Student: A tryptophan sits in a loop at this binding site. What protein does it belong to?

Tutor: An Immunity 26/phosphotriesterase HocA family protein from Arthrobacter, possibly one domain of it. All structures and binding effects here come from computation, not measurement.

Student: The target sequence is: MKDGDVFKIPLGDGRAAVGQVVSSYLSAYYVVIFDFVASEEEVPSLVTEALQSEPLFAGLSRDALFRPGRWQVLENRTVDSRKYLPAYKVGWQVPGEYMVVDFSGERMRPATELEKEILPNRTTLSAAIFEDAVRAHVGLEPWKEFFDELRVGDSVKSADLFDA

The starting design, an 86-residue minibinder, is: RREPDFEKMTPKQLLRFMRQRFQDRYNSIRYVDDDDIRELFEELKDDFEKVISILRNSPDVDDDQIKLLVRLYARFKRLVRRILRR

The first candidate is R2I/Y31L. What do those loop residues touch?

Tutor: The binder's Arg2 rests on target Leu26. Its Tyr31 lies against target Thr123 and Leu125 and forms a backbone hydrogen bond with Ser126. Predicted affinity decreases. Ile2 has no lasting contact, while Leu31 keeps Thr123 and the backbone bond but trades Leu125 for Phe146. Either loss could matter, so the start remains the working design.

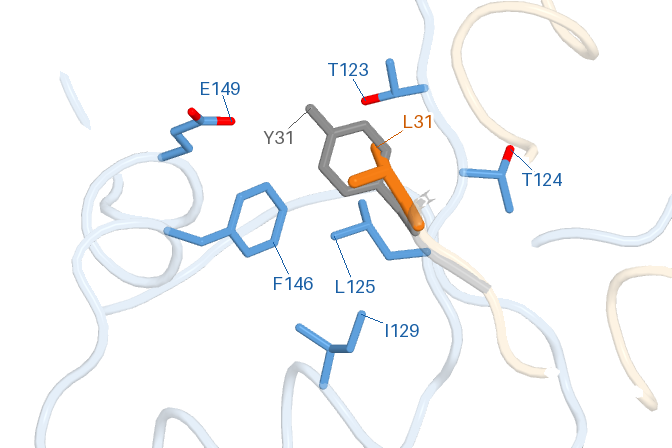
Y31L near target Thr123, Leu125 and Phe146, with the old side chain gray, the new one orange and target residues blue. Each close-up shows one of several predicted models, with close polar atoms joined by dashes; the text goes by what most predictions agree on, which may be fewer bonds.

Student: What about D24N/E43L?

Tutor: Asp24, in the binder's first helix, hydrogen-bonds to target Tyr25 and forms a salt bridge with Arg122. Glu43, in the second, does likewise with target Ser27 and Arg62. This is expected to be a much weaker binder, with no reliable placement on the target. Both changes remove a negative charge facing an arginine, a plausible cause.

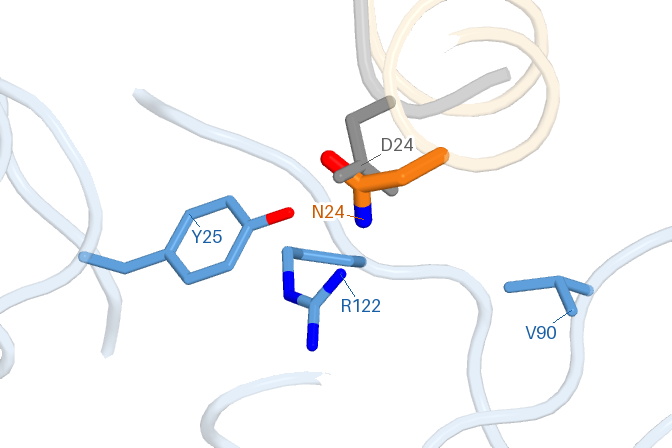
D24N with target Tyr25, Val90 and Arg122.

Student: And L68F, in the third helix?

Tutor: Leu68 has no steady partner on the target, and predicted affinity is essentially unchanged. Phe68 finds none either, so its ring probably adds little. Elsewhere, binder Arg19 gains target Gln93 and binder Phe17 loses Leu26.

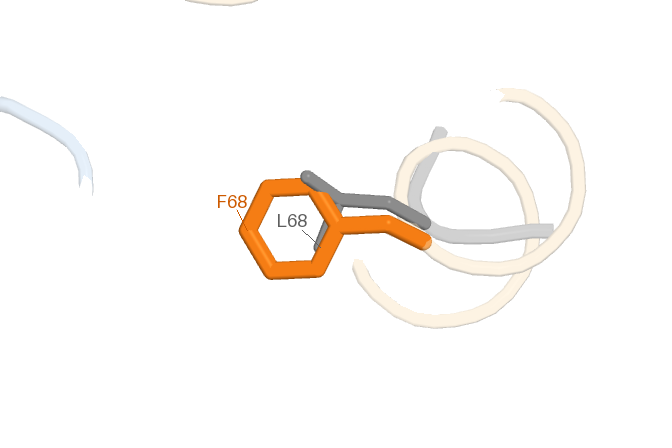
L68F, with no target residue close enough to draw.

Student: What does Q13R do?

Tutor: Gln13, in the first helix, makes no consistent target contact. Predicted affinity stays level. Arg13 does form a salt bridge with target Glu106, but a peripheral charge pair may barely repay the cost of shedding water.

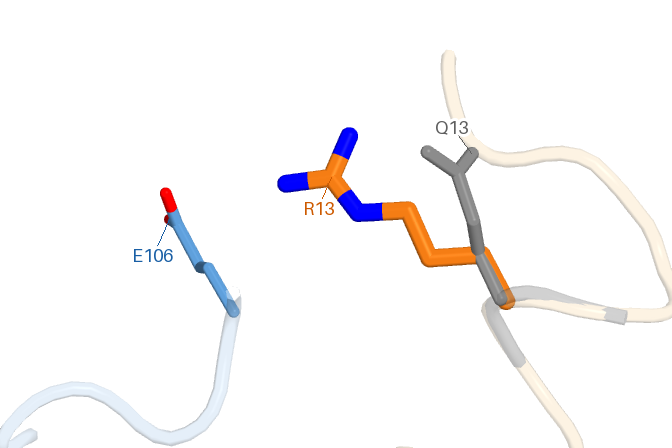
Q13R with target Glu106.

Student: How about R16L/S28T, in the same helix?

Tutor: Arg16 leans on target Met108, and Ser28 sits against Thr124, hydrogen-bonding to its backbone. Predicted affinity decreases sharply. Leu16 touches Met108 and Trp92, and Thr28 keeps the serine's contacts. However, binder Gln20 shifts to other partners, and Asp24 loses its bonds to Tyr25 and Arg122. Threonine's extra methyl might nudge the helix out of place, though Leu16 could also be responsible.

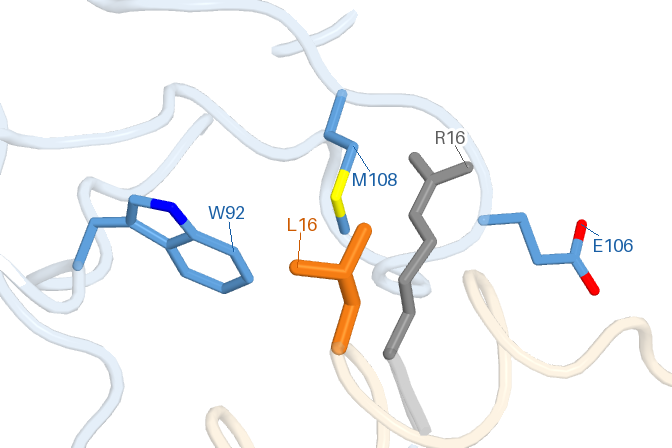
R16L with target Trp92, Glu106 and Met108.

Student: What happens with S28E alone?

Tutor: It replaces that small serine bonded to the target's Thr124 backbone, and the result is expected to be a far weaker binder. The modelled complex becomes uncertain. I infer that this spot lacks room for a long, charged side chain.

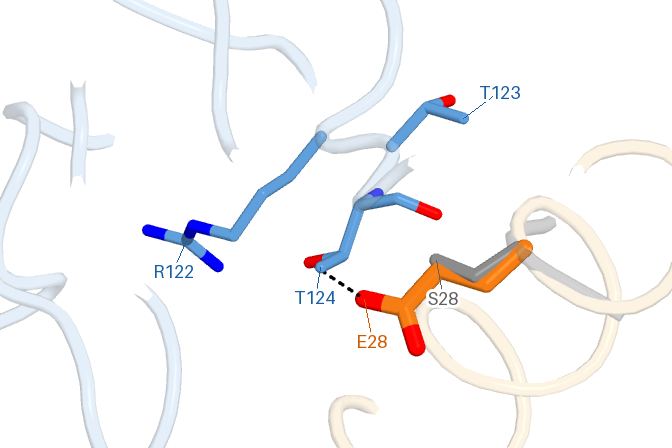
S28E with target Arg122, Thr123 and Thr124.

Student: And E39Y/E43Y, in the second helix?

Tutor: Glu39 forms salt bridges with target Arg62 and Arg67, though it lies near the like-charged Asp63. Glu43 binds Arg62 and Ser27. There is a large decrease in predicted affinity, and no dependable binding arrangement emerges. Bulky, neutral rings probably cannot replace acids at this positive patch.

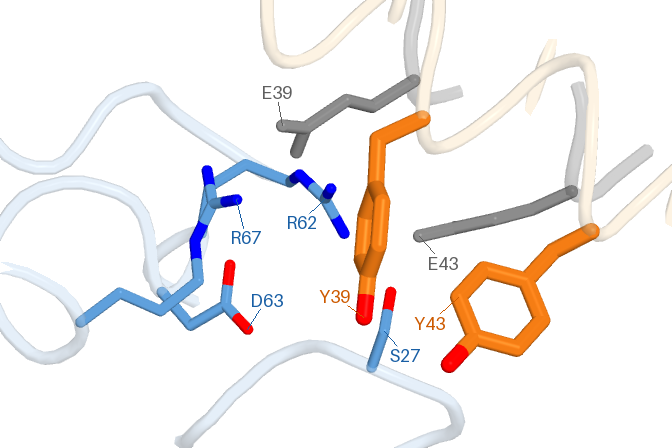
E39Y/E43Y with target Ser27, Arg62, Asp63 and Arg67.

Student: How does Q23D/D33E fare?

Tutor: Gln23, in the first helix, touches target Val90 and Trp92, while the backbone of loop residue Asp33 bonds to Ser126. This candidate is expected to be a weaker binder. Asp23 keeps Val90 and bonds to the Gly91 backbone but loses Trp92. Glu33 retains the Ser126 bond, and binder Asp36 loses its salt bridge to Arg62. A short acid may suit the greasy valine poorly, but the changes cannot be separated.

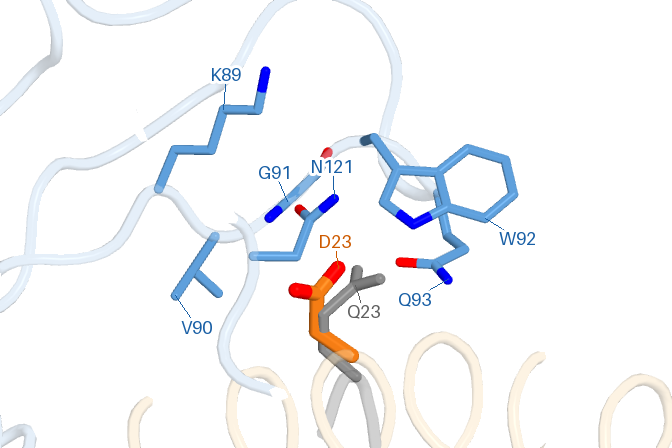
Q23D with target Val90, Gly91 and Trp92.

Student: What about Y31H/D36E?

Tutor: Tyr31 lies along target Thr123, Leu125 and Ser126. Asp36, in the second helix, pairs with Arg62 and hydrogen-bonds to Ser126. Predicted affinity increases, making this the working design. His31 keeps the tyrosine's contacts and adds Phe146. Glu36 still touches Arg62, without the salt bridge, and lies against Ser126 while keeping that hydrogen bond. Binder Asn27 also gains a bond to the Arg122 backbone. The smaller ring or the longer acid may fit more snugly, but the credit belongs to the pair.

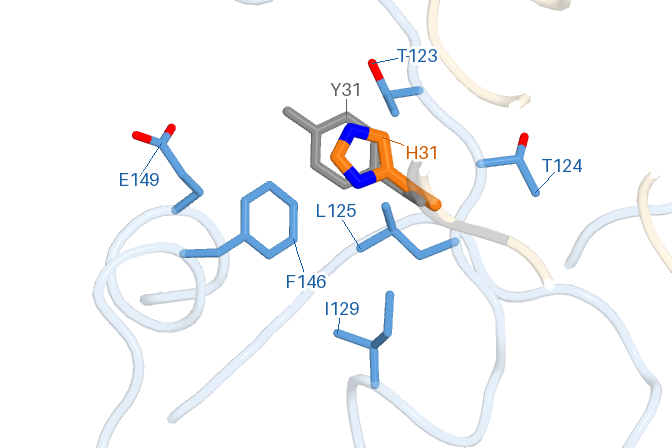
Y31H with target Thr123, Leu125 and Phe146.

Student: What does R1V/E43K do to that design?

Tutor: Arg1, at the binder's tip, touches target Ser27, and Glu43 binds Ser27 and Arg62. A much weaker binder is expected. Val1 makes backbone bonds with target Ser24 and Leu26 and touches Tyr25 and Ser104, but binder Pro4 loses Leu26, and Lys43 has no steady partner. Reversing the charge near Arg62 is the likelier culprit, consistent with the other candidates lacking Glu43, though each carries a second change.

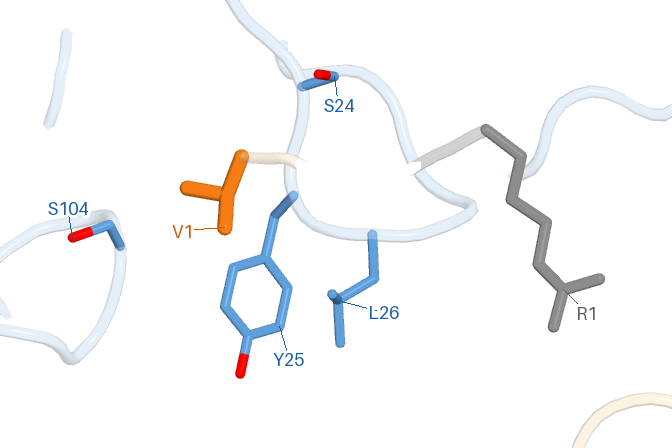
R1V, with the old binder laid onto the new pose, near target Ser24, Tyr25, Leu26 and Ser104.

Student: And R25E?

Tutor: Arg25, in the first helix, lies close to the similarly charged target Arg62. The candidate is expected to be a stronger binder and becomes the working design. Glu25 makes no lasting target contact, so the gain probably comes from relieving repulsion. Elsewhere, binder Arg2 gains a backbone bond with Leu26, and binder Leu40 leaves Arg62.

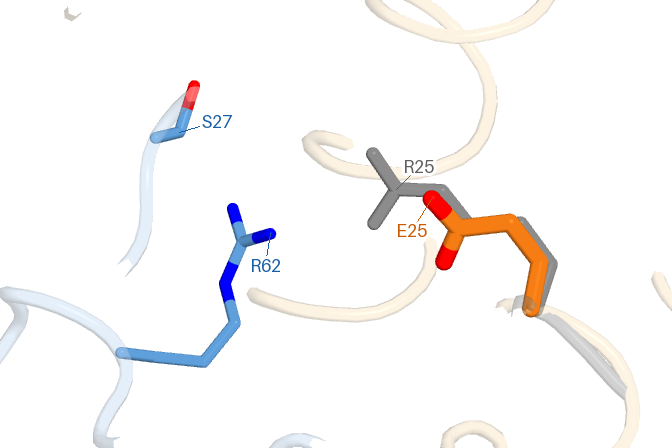
R25E with target Ser27 and Arg62.

Student: What about D33K?

Tutor: In the current working design, Asp33 has no steady target contact. Predicted affinity hardly moves. Lys33 touches Ser126 and bonds to it through the backbone, and binder Glu36 pairs with Arg62, but contacts with target Gly105 and Leu125 lapse. The gains and losses may cancel, and the working design stands.

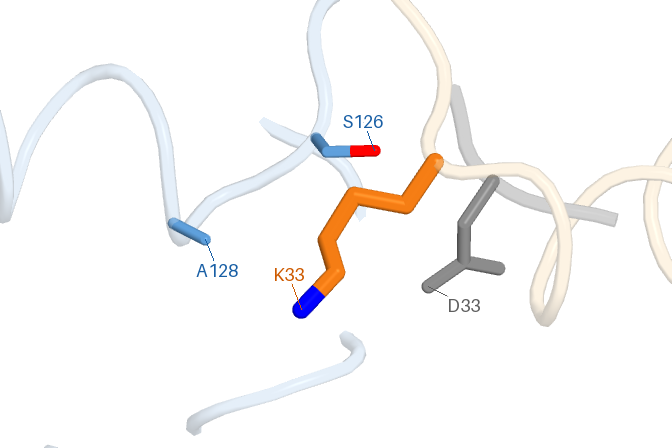
D33K with target Ser126 and Ala128.

Student: How about R19I?

Tutor: Arg19, in the first helix, now rests against target Trp92 and Gln93. Expected affinity is much the same. Ile19 touches the same residues, suggesting that hydrocarbon contact serves here without a charge.

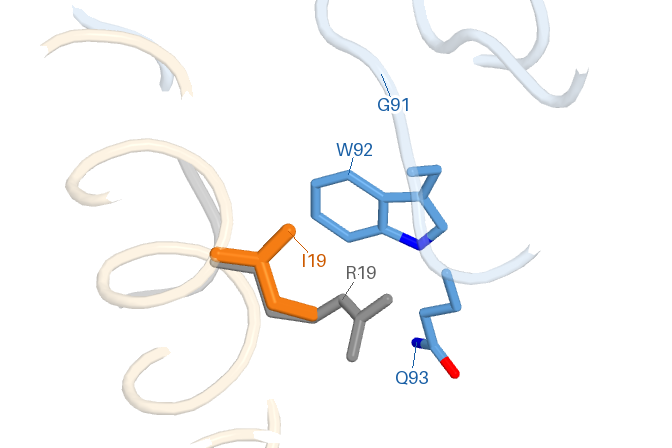
R19I with target Gly91, Trp92 and Gln93.

Student: What does L68F do in this background?

Tutor: Leu68 still lacks a regular target partner, and predicted affinity again holds steady. Phe68 apparently stays out of reach too.

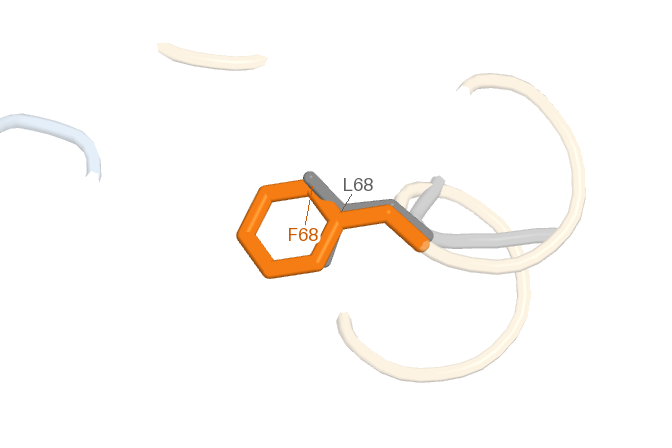
L68F, with no target residue near enough to show.

Student: And R16Q?

Tutor: Arg16 now touches both target Trp92 and Met108. The change makes no appreciable difference to predicted affinity. Gln16 keeps those contacts, so the charge seems dispensable. That turns some suspicion toward Thr28 in R16L/S28T, although leucine is not glutamine.

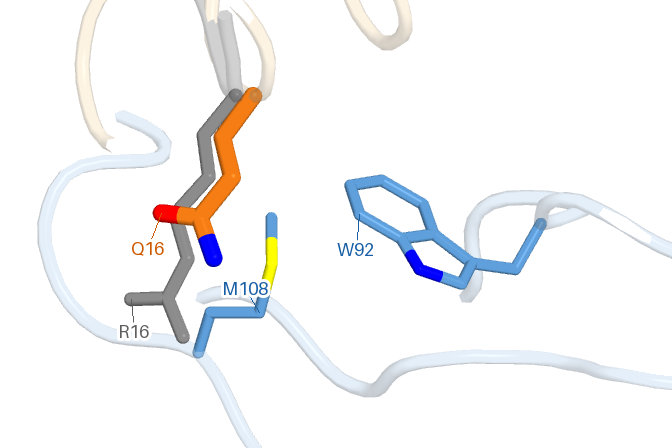
R16Q with target Trp92 and Met108.

Student: What about D24A/D33K?

Tutor: Asp24 bonds to target Tyr25 and Arg122, while Asp33 has no firm contact. Predicted affinity decreases steeply. Ala24 still touches Arg122 but loses the salt bridge and the hydrogen bond, and Lys33 bonds to Ser126 through its backbone. Since D33K alone is neutral in the predictions, D24A appears responsible. Together with the asparagine candidate, this suggests the acid itself matters.

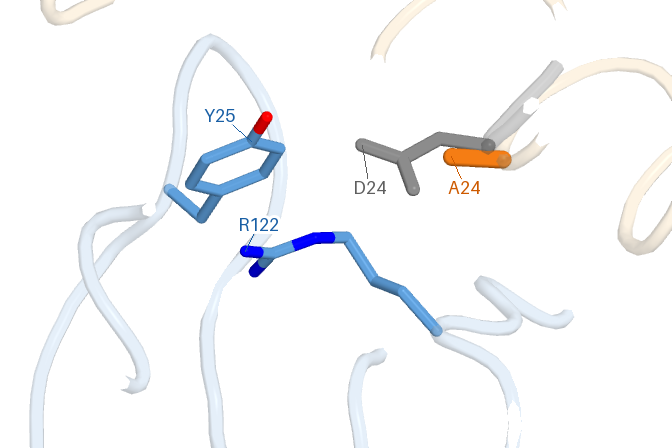
D24A with target Tyr25 and Arg122.

Student: And Q20N/R21W, in the first helix?

Tutor: Gln20 nestles against target Val90, Gly105 and Met108, hydrogen-bonding to the Gly105 backbone. Arg21 rests on target Leu26. This is expected to be a far weaker binder, and its position on the target is unresolved. Asparagine may be too short to reach that backbone, or tryptophan may crowd Leu26.

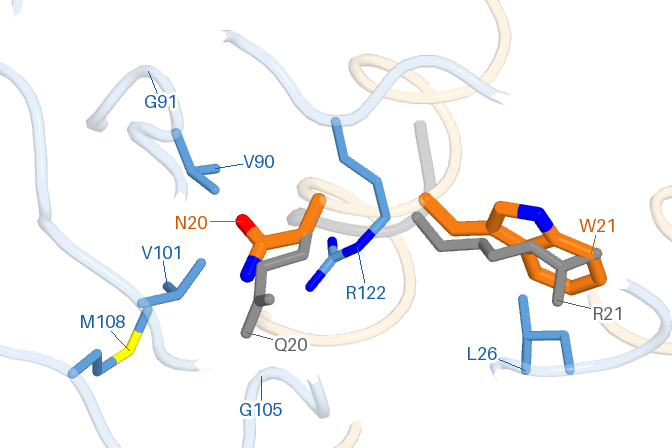
Q20N/R21W with target Leu26, Val90, Gly105 and Met108.

Student: Which design comes out best overall?

Tutor: The one carrying R25E/Y31H/D36E. It is expected to be a much stronger binder than the start, and its interface is modelled with confidence. Its sequence is: RREPDFEKMTPKQLLRFMRQRFQDEYNSIRHVDDDEIRELFEELKDDFEKVISILRNSPDVDDDQIKLLVRLYARFKRLVRRILRR

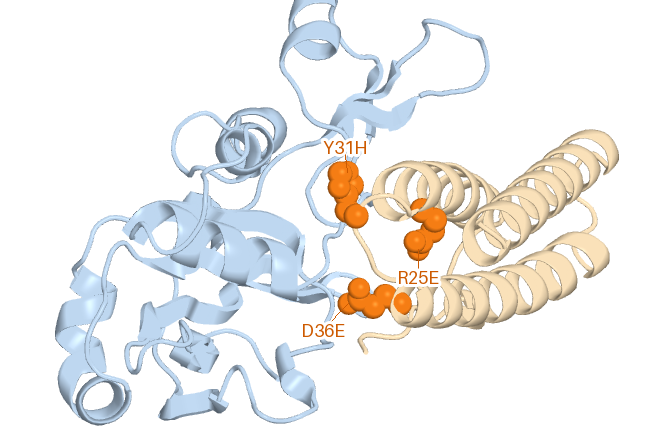
The final complex, with the target pale blue, the binder pale orange and side chains that differ from the start as orange spheres.

Student: So what does this target want from a binder?

Tutor: The predictions favor acids facing its arginines: binder Asp24 at target Arg122 and Tyr25, and, on evidence from paired changes, Glu39 and Glu43 around target Arg62. Positive charge near Arg62 is best avoided, with glutamate preferred over arginine at binder position 25.

They also favor a small serine at binder position 28, against the target's Thr124 backbone, and His31 together with Glu36 along the loop leading to target Ser126. Binder Gln20, Arg21 and Gln23 are worth keeping, though none is changed alone. Binder positions 13, 16, 19, 33 and 68 tolerate some substitution without predicted gain. Above all, avoid stripping away the arginine-facing acids or crowding position 28.